# Side-chain changes in a minibinder against a Bacillus phage protein

The target is a phage protein from Bacillus.

Target sequence: MDILGLDPRALATLGALEYTNRRNKLIEDSEKNIYECKEIKEILQSLPKEKQIEVLENQAHFEAVAKMIEQNNLILLEQMKALQLIQK

Starting binder sequence: MSEEEKEEARELARLAKDLARRFGISKKNALQGVIELIKWMAAQEPPLISEKDAKEAIKIVEEEFKKD

A model of the two together, with the target as the first chain:
Amino acid sequence: MDILGLDPRALATLGALEYTNRRNKLIEDSEKNIYECKEIKEILQSLPKEKQIEVLENQAHFEAVAKMIEQNNLILLEQMKALQLIQK
Amino acid sequence: MSEEEKEEARELARLAKDLARRFGISKKNALQGVIELIKWMAAQEPPLISEKDAKEAIKIVEEEFKKD
């Protein structure tokens, strides 16, 4: 067994892809005035556009990390099931 | 770039396409994400790759994303 989960290069690549995917979604939603809640909308819309984008990019970074962990855990689960089936 | 480094760029693109397919990321966003990753590498202090190599790697990735 070489490694559980994604190797570091694959995980870093996945993180970059998830960040871009989430950032684009958040920016597209903001252009359509779609936000998670009214309070977030009011806070963001009180800011200059450049600052709004910064906030959304920071949010996308944190969410991409959470997504990377979730997806790596799914891979770990698959690997554990495969090992139990083979070894049992 | 050496032929080995060019092949590494192709492998990165193939990996990104596989990850995108596996995890439901659009091909467009996956391509954009890889390009941004390469640009991020070139922007570090010290750079992880040269600006010239980053531009060549991006072209290779774009070509690889055109394949099935």
């Amino acid at each position: 067994m070489d490694i559980l989960g994604l190797d570091p290069r694959a995980l870093a690549t996945l993180g970059a892809l998830e960040y871009t995917n989430r950032r684009n979604k958040l920016i597209e939603d903001s252009e359509k005035n779609i936000y998670e809640c009214k309070e977030i909308k009011e806070i963001l819309q009180s800011l200059p556009k450049e600052k709004q984008i910064e906030v959304l990019e920071n949010q996308a970074h944190f969410e991409a990390v959470a997504k990377m962990i979730e997806q790596n855990n799914l891979i770990l689960l698959e690997q554990m099931k495969a090992l139990q089936l083979i070894q049992k | 770039m050496s032929e080995e480094e060019k092949e590494e760029a192709r492998e990165l693109a193939r990996l990104a396409k596989d990850l995108a397919r596996r995890f439901g990321i659009s091909k467009k966003n996956a391509l954009q994400g890889v390009i941004e990753l390469i640009k991020w590498m070139a922007a570090q202090e010290p750079p992880l790759i040269s600006e010239k190599d980053a531009k060549e790697a991006i072209k290779i990735v774009e070509e690889e994303f055109k394949k099935d």

All structures and outcomes here are computed, not measured, and come from scoring the interfaces of predicted complexes.

## Helix 2 and the face of helix 1

Mutant 1 carries the binder change N29->Q and is predicted to weaken binding greatly relative to the starting design. In helix 2, N29 hydrogen-bonds to target N21 and N24 and packs against N21. With glutamine, the binder cannot be placed reliably. The amide is retained, so the extra methylene probably pushes it out of register with its partners.

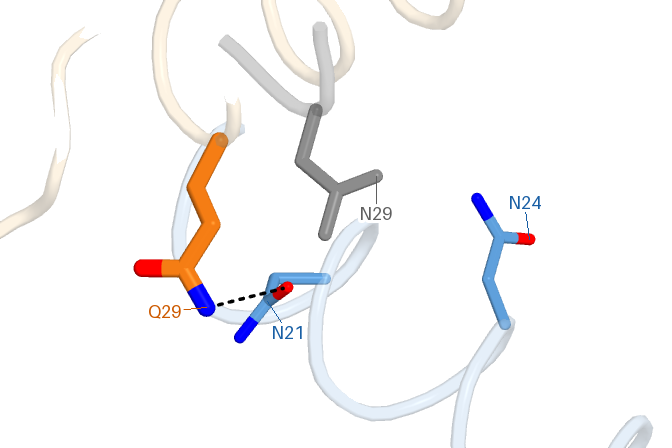
N29->Q beside target N21 and N24, with the old side chain in gray, the new one in orange and target residues in blue. Throughout, dashed lines are the polar contacts of just the one model drawn; the description keeps to bonds found in a majority of the models.

Mutant 2 combines L15->E and A30->E and is far inferior by the score. Binder L15 rests on target R9, A10 and T13, and binder A30 on target L17. No dependable complex emerges with the glutamates. Burying charge in these packed sites is a likely cost, although neither change is tested alone.

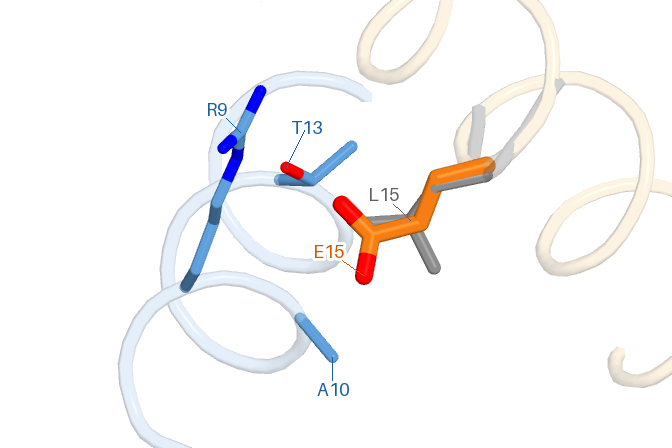
L15->E with target R9, A10 and T13.

Mutant 3, with E8->D and S26->V, is predicted to strengthen binding. In helix 1, E8 has no steady target contact, whereas D8 forms a backbone hydrogen bond with target R9. Loop position 26 only grazes target N21 with either residue, and binder R22 loses its packing on target I75. The new hydrogen bond may explain the gain, but the effects cannot be separated. Both changes enter the running best.

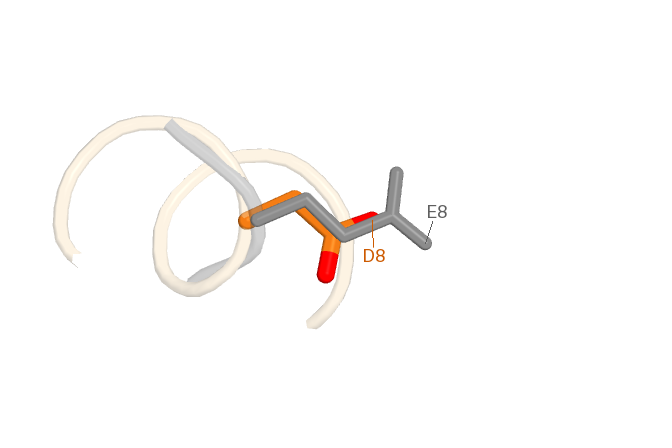
E8->D, with no target residue near enough to be drawn.

Mutant 4 introduces L19->M and is inferior to the running best by the score. Binder L19 lies against target T13 and L14, and methionine keeps these contacts while also reaching target A10. The contacts alone do not explain the decline, though ordering a more flexible, unbranched chain may carry a cost.

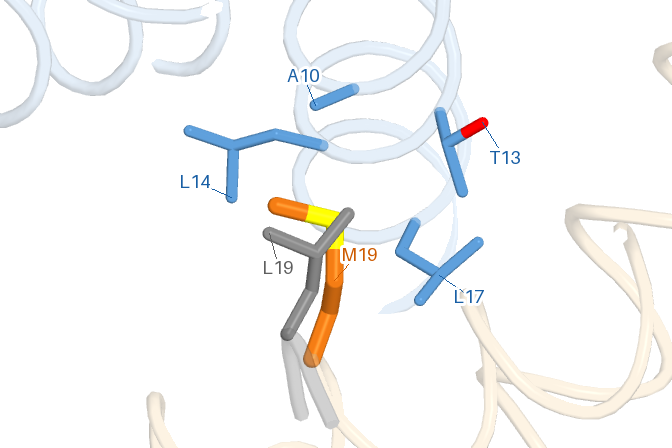
L19->M among target A10, T13, L14 and L17.

In mutant 5, E11->L, E36->V and L37->Q together are predicted to weaken binding sharply. Beforehand, binder E11 brushes target R9, E36 forms a salt bridge with target R23, and L37 covers target A16. The mutant's position on the target is uncertain. Valine cannot form the salt bridge and glutamine brings a polar group to a nonpolar contact, so either could contribute.

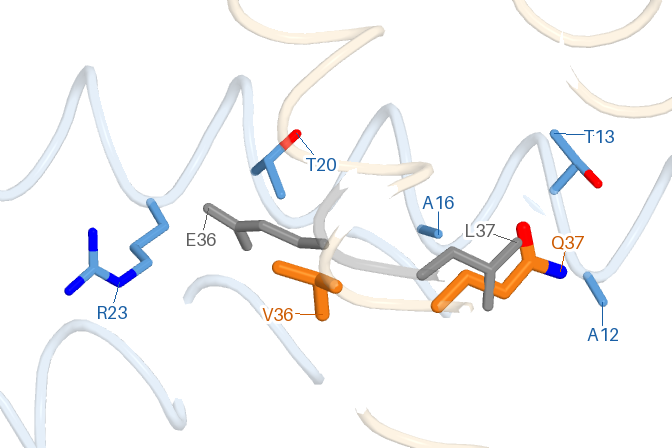
L37->Q and E36->V with target A12, T13, A16, T20 and R23.

Mutant 6 makes only E36->D and is far inferior by the score. The salt bridge to target R23 disappears, leaving aspartate in marginal contact with target T20. Because the charge is unchanged, the result suggests that this site needs the reach of glutamate.

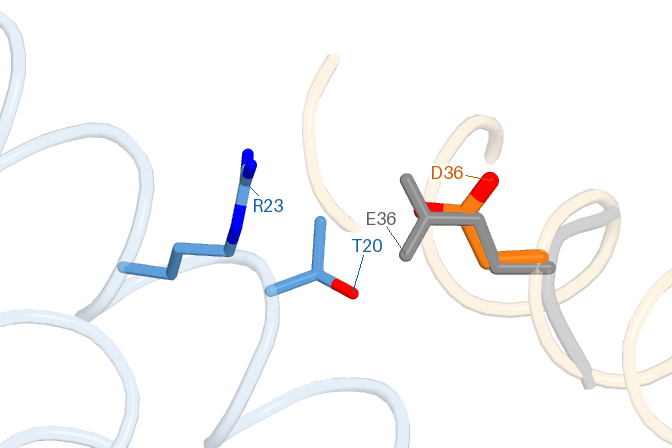
E36->D near target T20 and R23.

## Helix 1 and the connecting loop

Mutant 7 pairs D8->L with L19->F and is predicted to weaken binding substantially. In the running best, D8 has its backbone hydrogen bond with target R9, and L19 packs against target T13 and L14. The pair yields no reliable bound arrangement. An aromatic ring may be too bulky at position 19, but the change at position 8 could also matter.

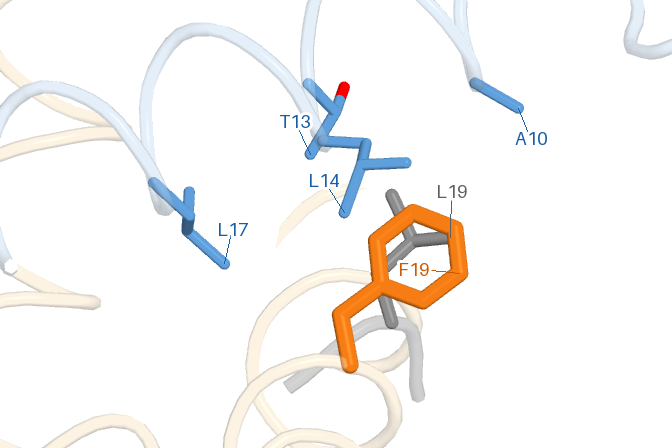
L19->F with target A10, T13, L14 and L17.

Mutant 8, carrying E11->I, L15->V and L37->V, is markedly inferior by the score. Binder E11 only skims target R9, but L15 packs against target R9, A10 and T13, and L37 against target A16. The altered binder has no well-defined placement. Valine may be too short to fill the leucine sites, and all the new residues are beta-branched, which tends to destabilize helices.

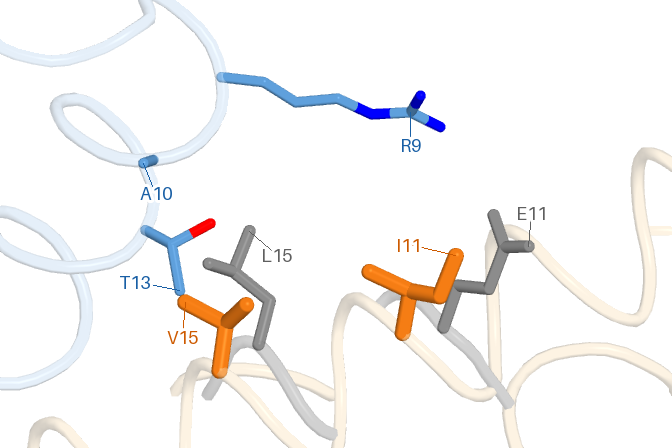
L15->V and E11->I beside target R9, A10 and T13.

Mutant 9 combines L12->F, A16->K and R22->Q and is predicted to weaken binding greatly. Binder L12 lightly touches target R9 and T13, R22 grazes target I75, and binder A16 sits against target L17. The new complex is too uncertain for its contacts to be read. A long, charged lysine in place of the small alanine is a plausible cause, though it is not isolated.

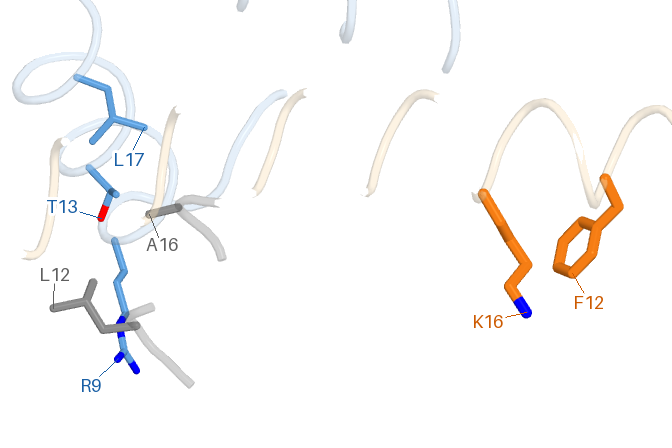
L12->F and A16->K laid onto the earlier design's pose, with target R9, T13 and L17.

Mutant 10 has the single change I25->L and is far inferior by the score. From the binder's loop, I25 packs against target L17, E18 and N21, while the leucine version finds no convincing fit. The residues match in size and are similarly hydrophobic, which points to the position of the branch as the important feature.

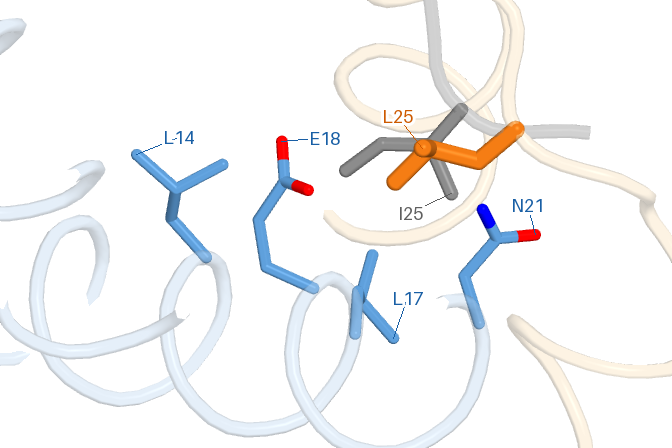
I25->L with target L14, L17, E18 and N21.

In mutant 11, L12->K, V26->L and Q32->V are predicted to weaken binding severely. Binder L12 and V26 make only glancing contacts, whereas Q32 packs against target T20 and hydrogen-bonds to target N24. No trustworthy pose results. Valine cannot supply a side-chain hydrogen bond, and lysine at position 12 may be repelled by target R9.

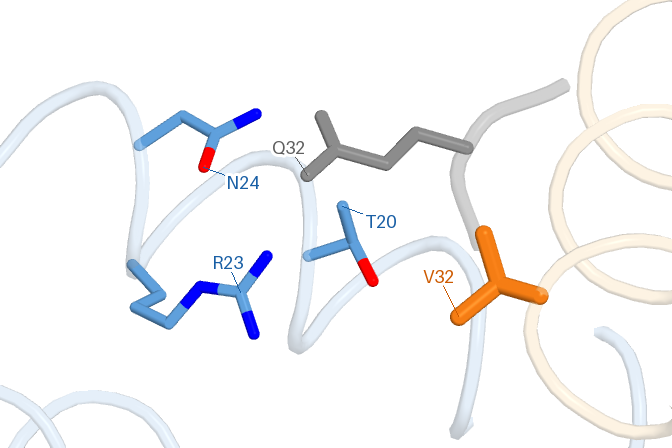
Q32->V laid onto the earlier design's pose, with target T20, R23 and N24.

Mutant 12 brings together D8->Y, L12->E and F23->M and is superior by the score. Y8 retains the backbone hydrogen bond with target R9 and now packs against that residue. Where L12 made only light contact, E12 forms a salt bridge with target R9 and both hydrogen-bonds to and packs against target T13. Binder E11 also gains a salt bridge to R9. M23 preserves the packing of F23 on target L14 and Q71 and extends it to target K67. Surrounding the arginine with acidic partners plausibly helps, but no single change can take the credit. All three are carried into the running best.

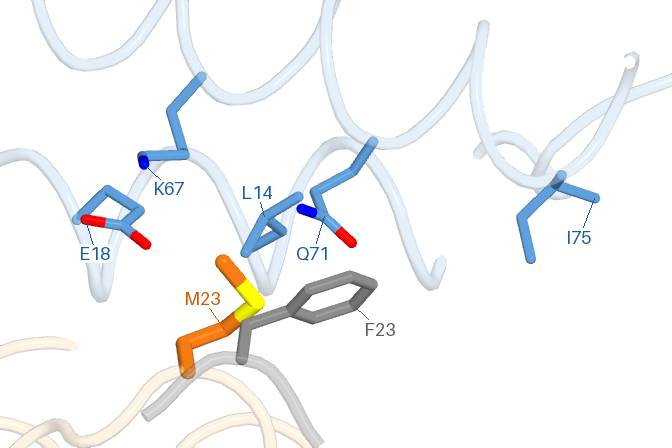
F23->M among target L14, E18, K67, Q71 and I75.

## Contacts along the target helix from R9 to N24

Mutant 13, with E12->S and Q32->K, is predicted to weaken binding greatly. Serine gives up the salt bridge to target R9 and the contacts with target T13, and merely brushes R9. Lysine stays near target T20 and N24 without the packing or hydrogen bond of Q32. Binder L15 also loses its packing on target T13, and E36 its salt bridge to target R23, so the disruption appears to spread beyond the changed sites.

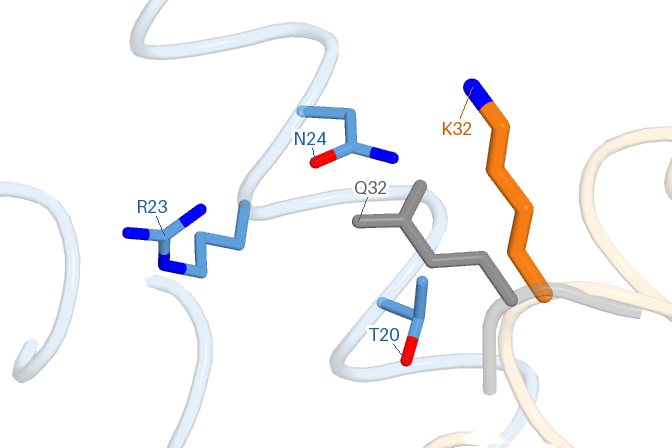
Q32->K beside target T20, R23 and N24.

Mutant 14 carries V34->L in helix 2 and is inferior by the score. Either residue makes only slight contact with target L17, and binder E12 even gains packing on target R9. These contacts do not account for the decline.

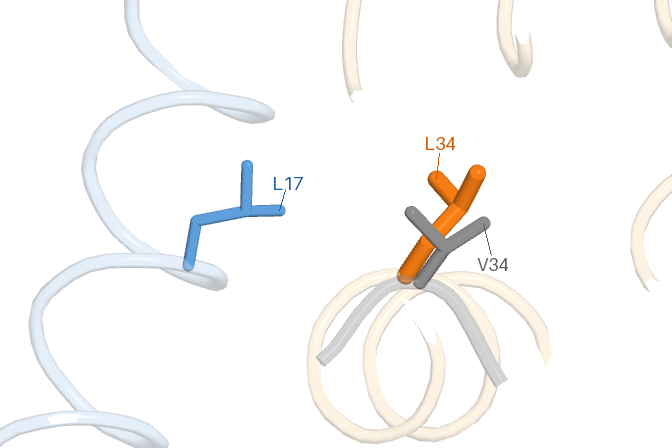
V34->L near target L17.

Mutant 15 carries L19->I and is predicted to strengthen binding. Isoleucine keeps the packing on target T13 and L14 and adds target L17. Since methionine also gained a contact yet fared worse, the benefit probably comes from a compact, branched shape that fits toward L17. I19 joins the running best.

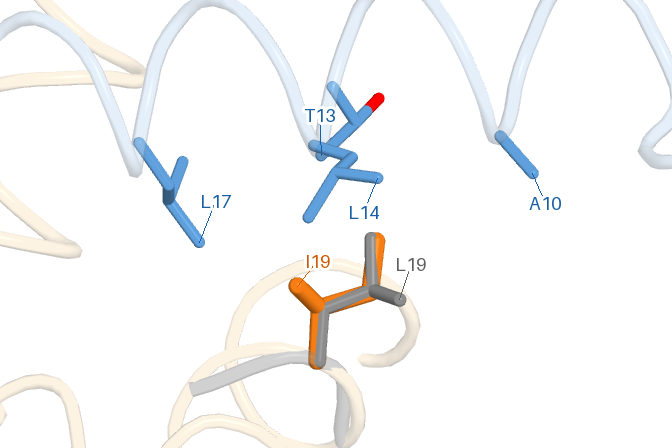
L19->I among target A10, T13, L14 and L17.

Mutant 16, I25->N, is far inferior by the score. The loop isoleucine lies against target L17, E18 and N21, and with asparagine the binder has no reliable placement. Taken with the leucine result, this suggests that the site depends on both nonpolar character and shape.

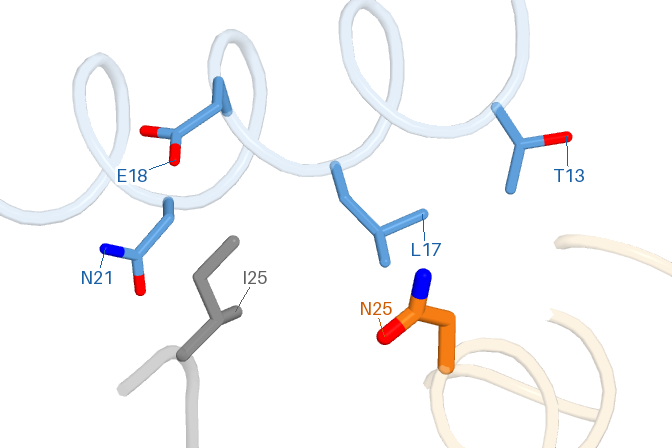
I25->N laid onto the earlier design's pose, with target T13, L17, E18 and N21.

In mutant 17, I19->E is predicted to weaken binding sharply. The packing of I19 against target T13, L14 and L17 gives way to an uncertain complex. A carboxylate beside these leucines would probably shed water without finding a compensating charge.

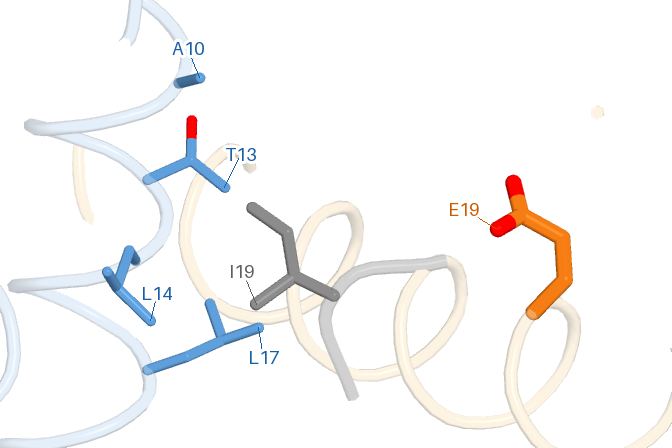
I19->E laid onto the earlier design's pose, with target A10, T13, L14 and L17.

Mutant 18 introduces L37->F and is greatly inferior by the score. Phenylalanine still packs against target A16, but neighbouring binder E36 loses its salt bridge to target R23. The larger ring may shift this part of helix 2 enough to separate the charges, echoing the loss seen with E36->D.

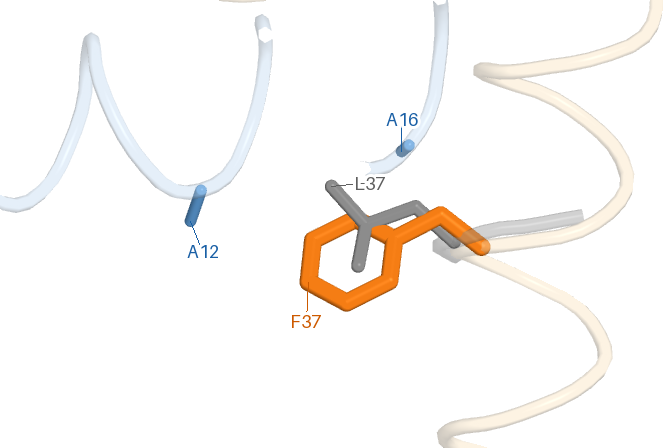
L37->F beside target A12 and A16.

## The assembled interface

The best design overall is mutant 15, which is far superior to the start by the score and has a confidently predicted interface. Its net changes are E8->Y (by way of aspartate), L12->E, L19->I, F23->M and S26->V.

Final binder sequence: MSEEEKEYAREEARLAKDIARRMGIVKKNALQGVIELIKWMAAQEPPLISEKDAKEAIKIVEEEFKKD

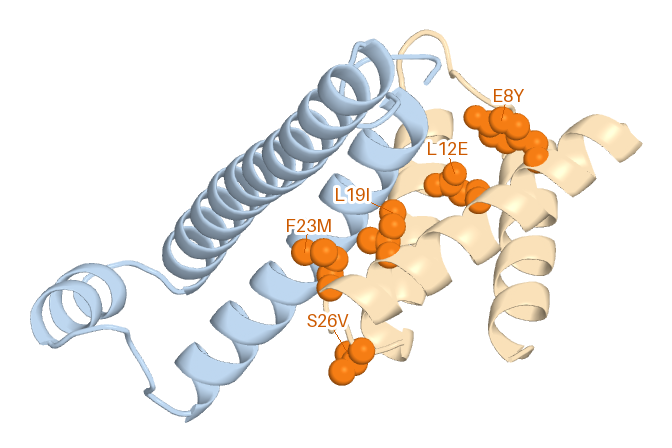
The whole final complex, with the target in pale blue, the binder in pale orange and side chains that differ from the start as orange spheres.

The predictions favor a closely fitted nonpolar centre over target T13, L14 and L17, supplied by binder L15, A16, I19, M23, I25 and A30. Isoleucine is the best residue tried at both 19 and 25, and single changes support each preference. Leucine at 15 and small residues at 16 and 30 also appear suitable, although that evidence comes from combined changes.

Around this centre, the predictions favor polar partners of matching length. Binder Y8, E11 and E12 gather around target R9, with E12 also hydrogen-bonding to target T13, an arrangement supported only as a group. In helix 2, the amide of N29 meets target N21 and N24, that of Q32 meets N24, and E36 reaches target R23, while L37 covers target A16.

The predictions disfavor charged or polar residues in the nonpolar centre, extra bulk at binder positions 34 and 37, and changes that break the salt bridge to target R23. Even conservative replacements at binder positions 25, 29 and 36 are predicted to weaken binding greatly, so side-chain length and branching deserve as much attention as chemical class.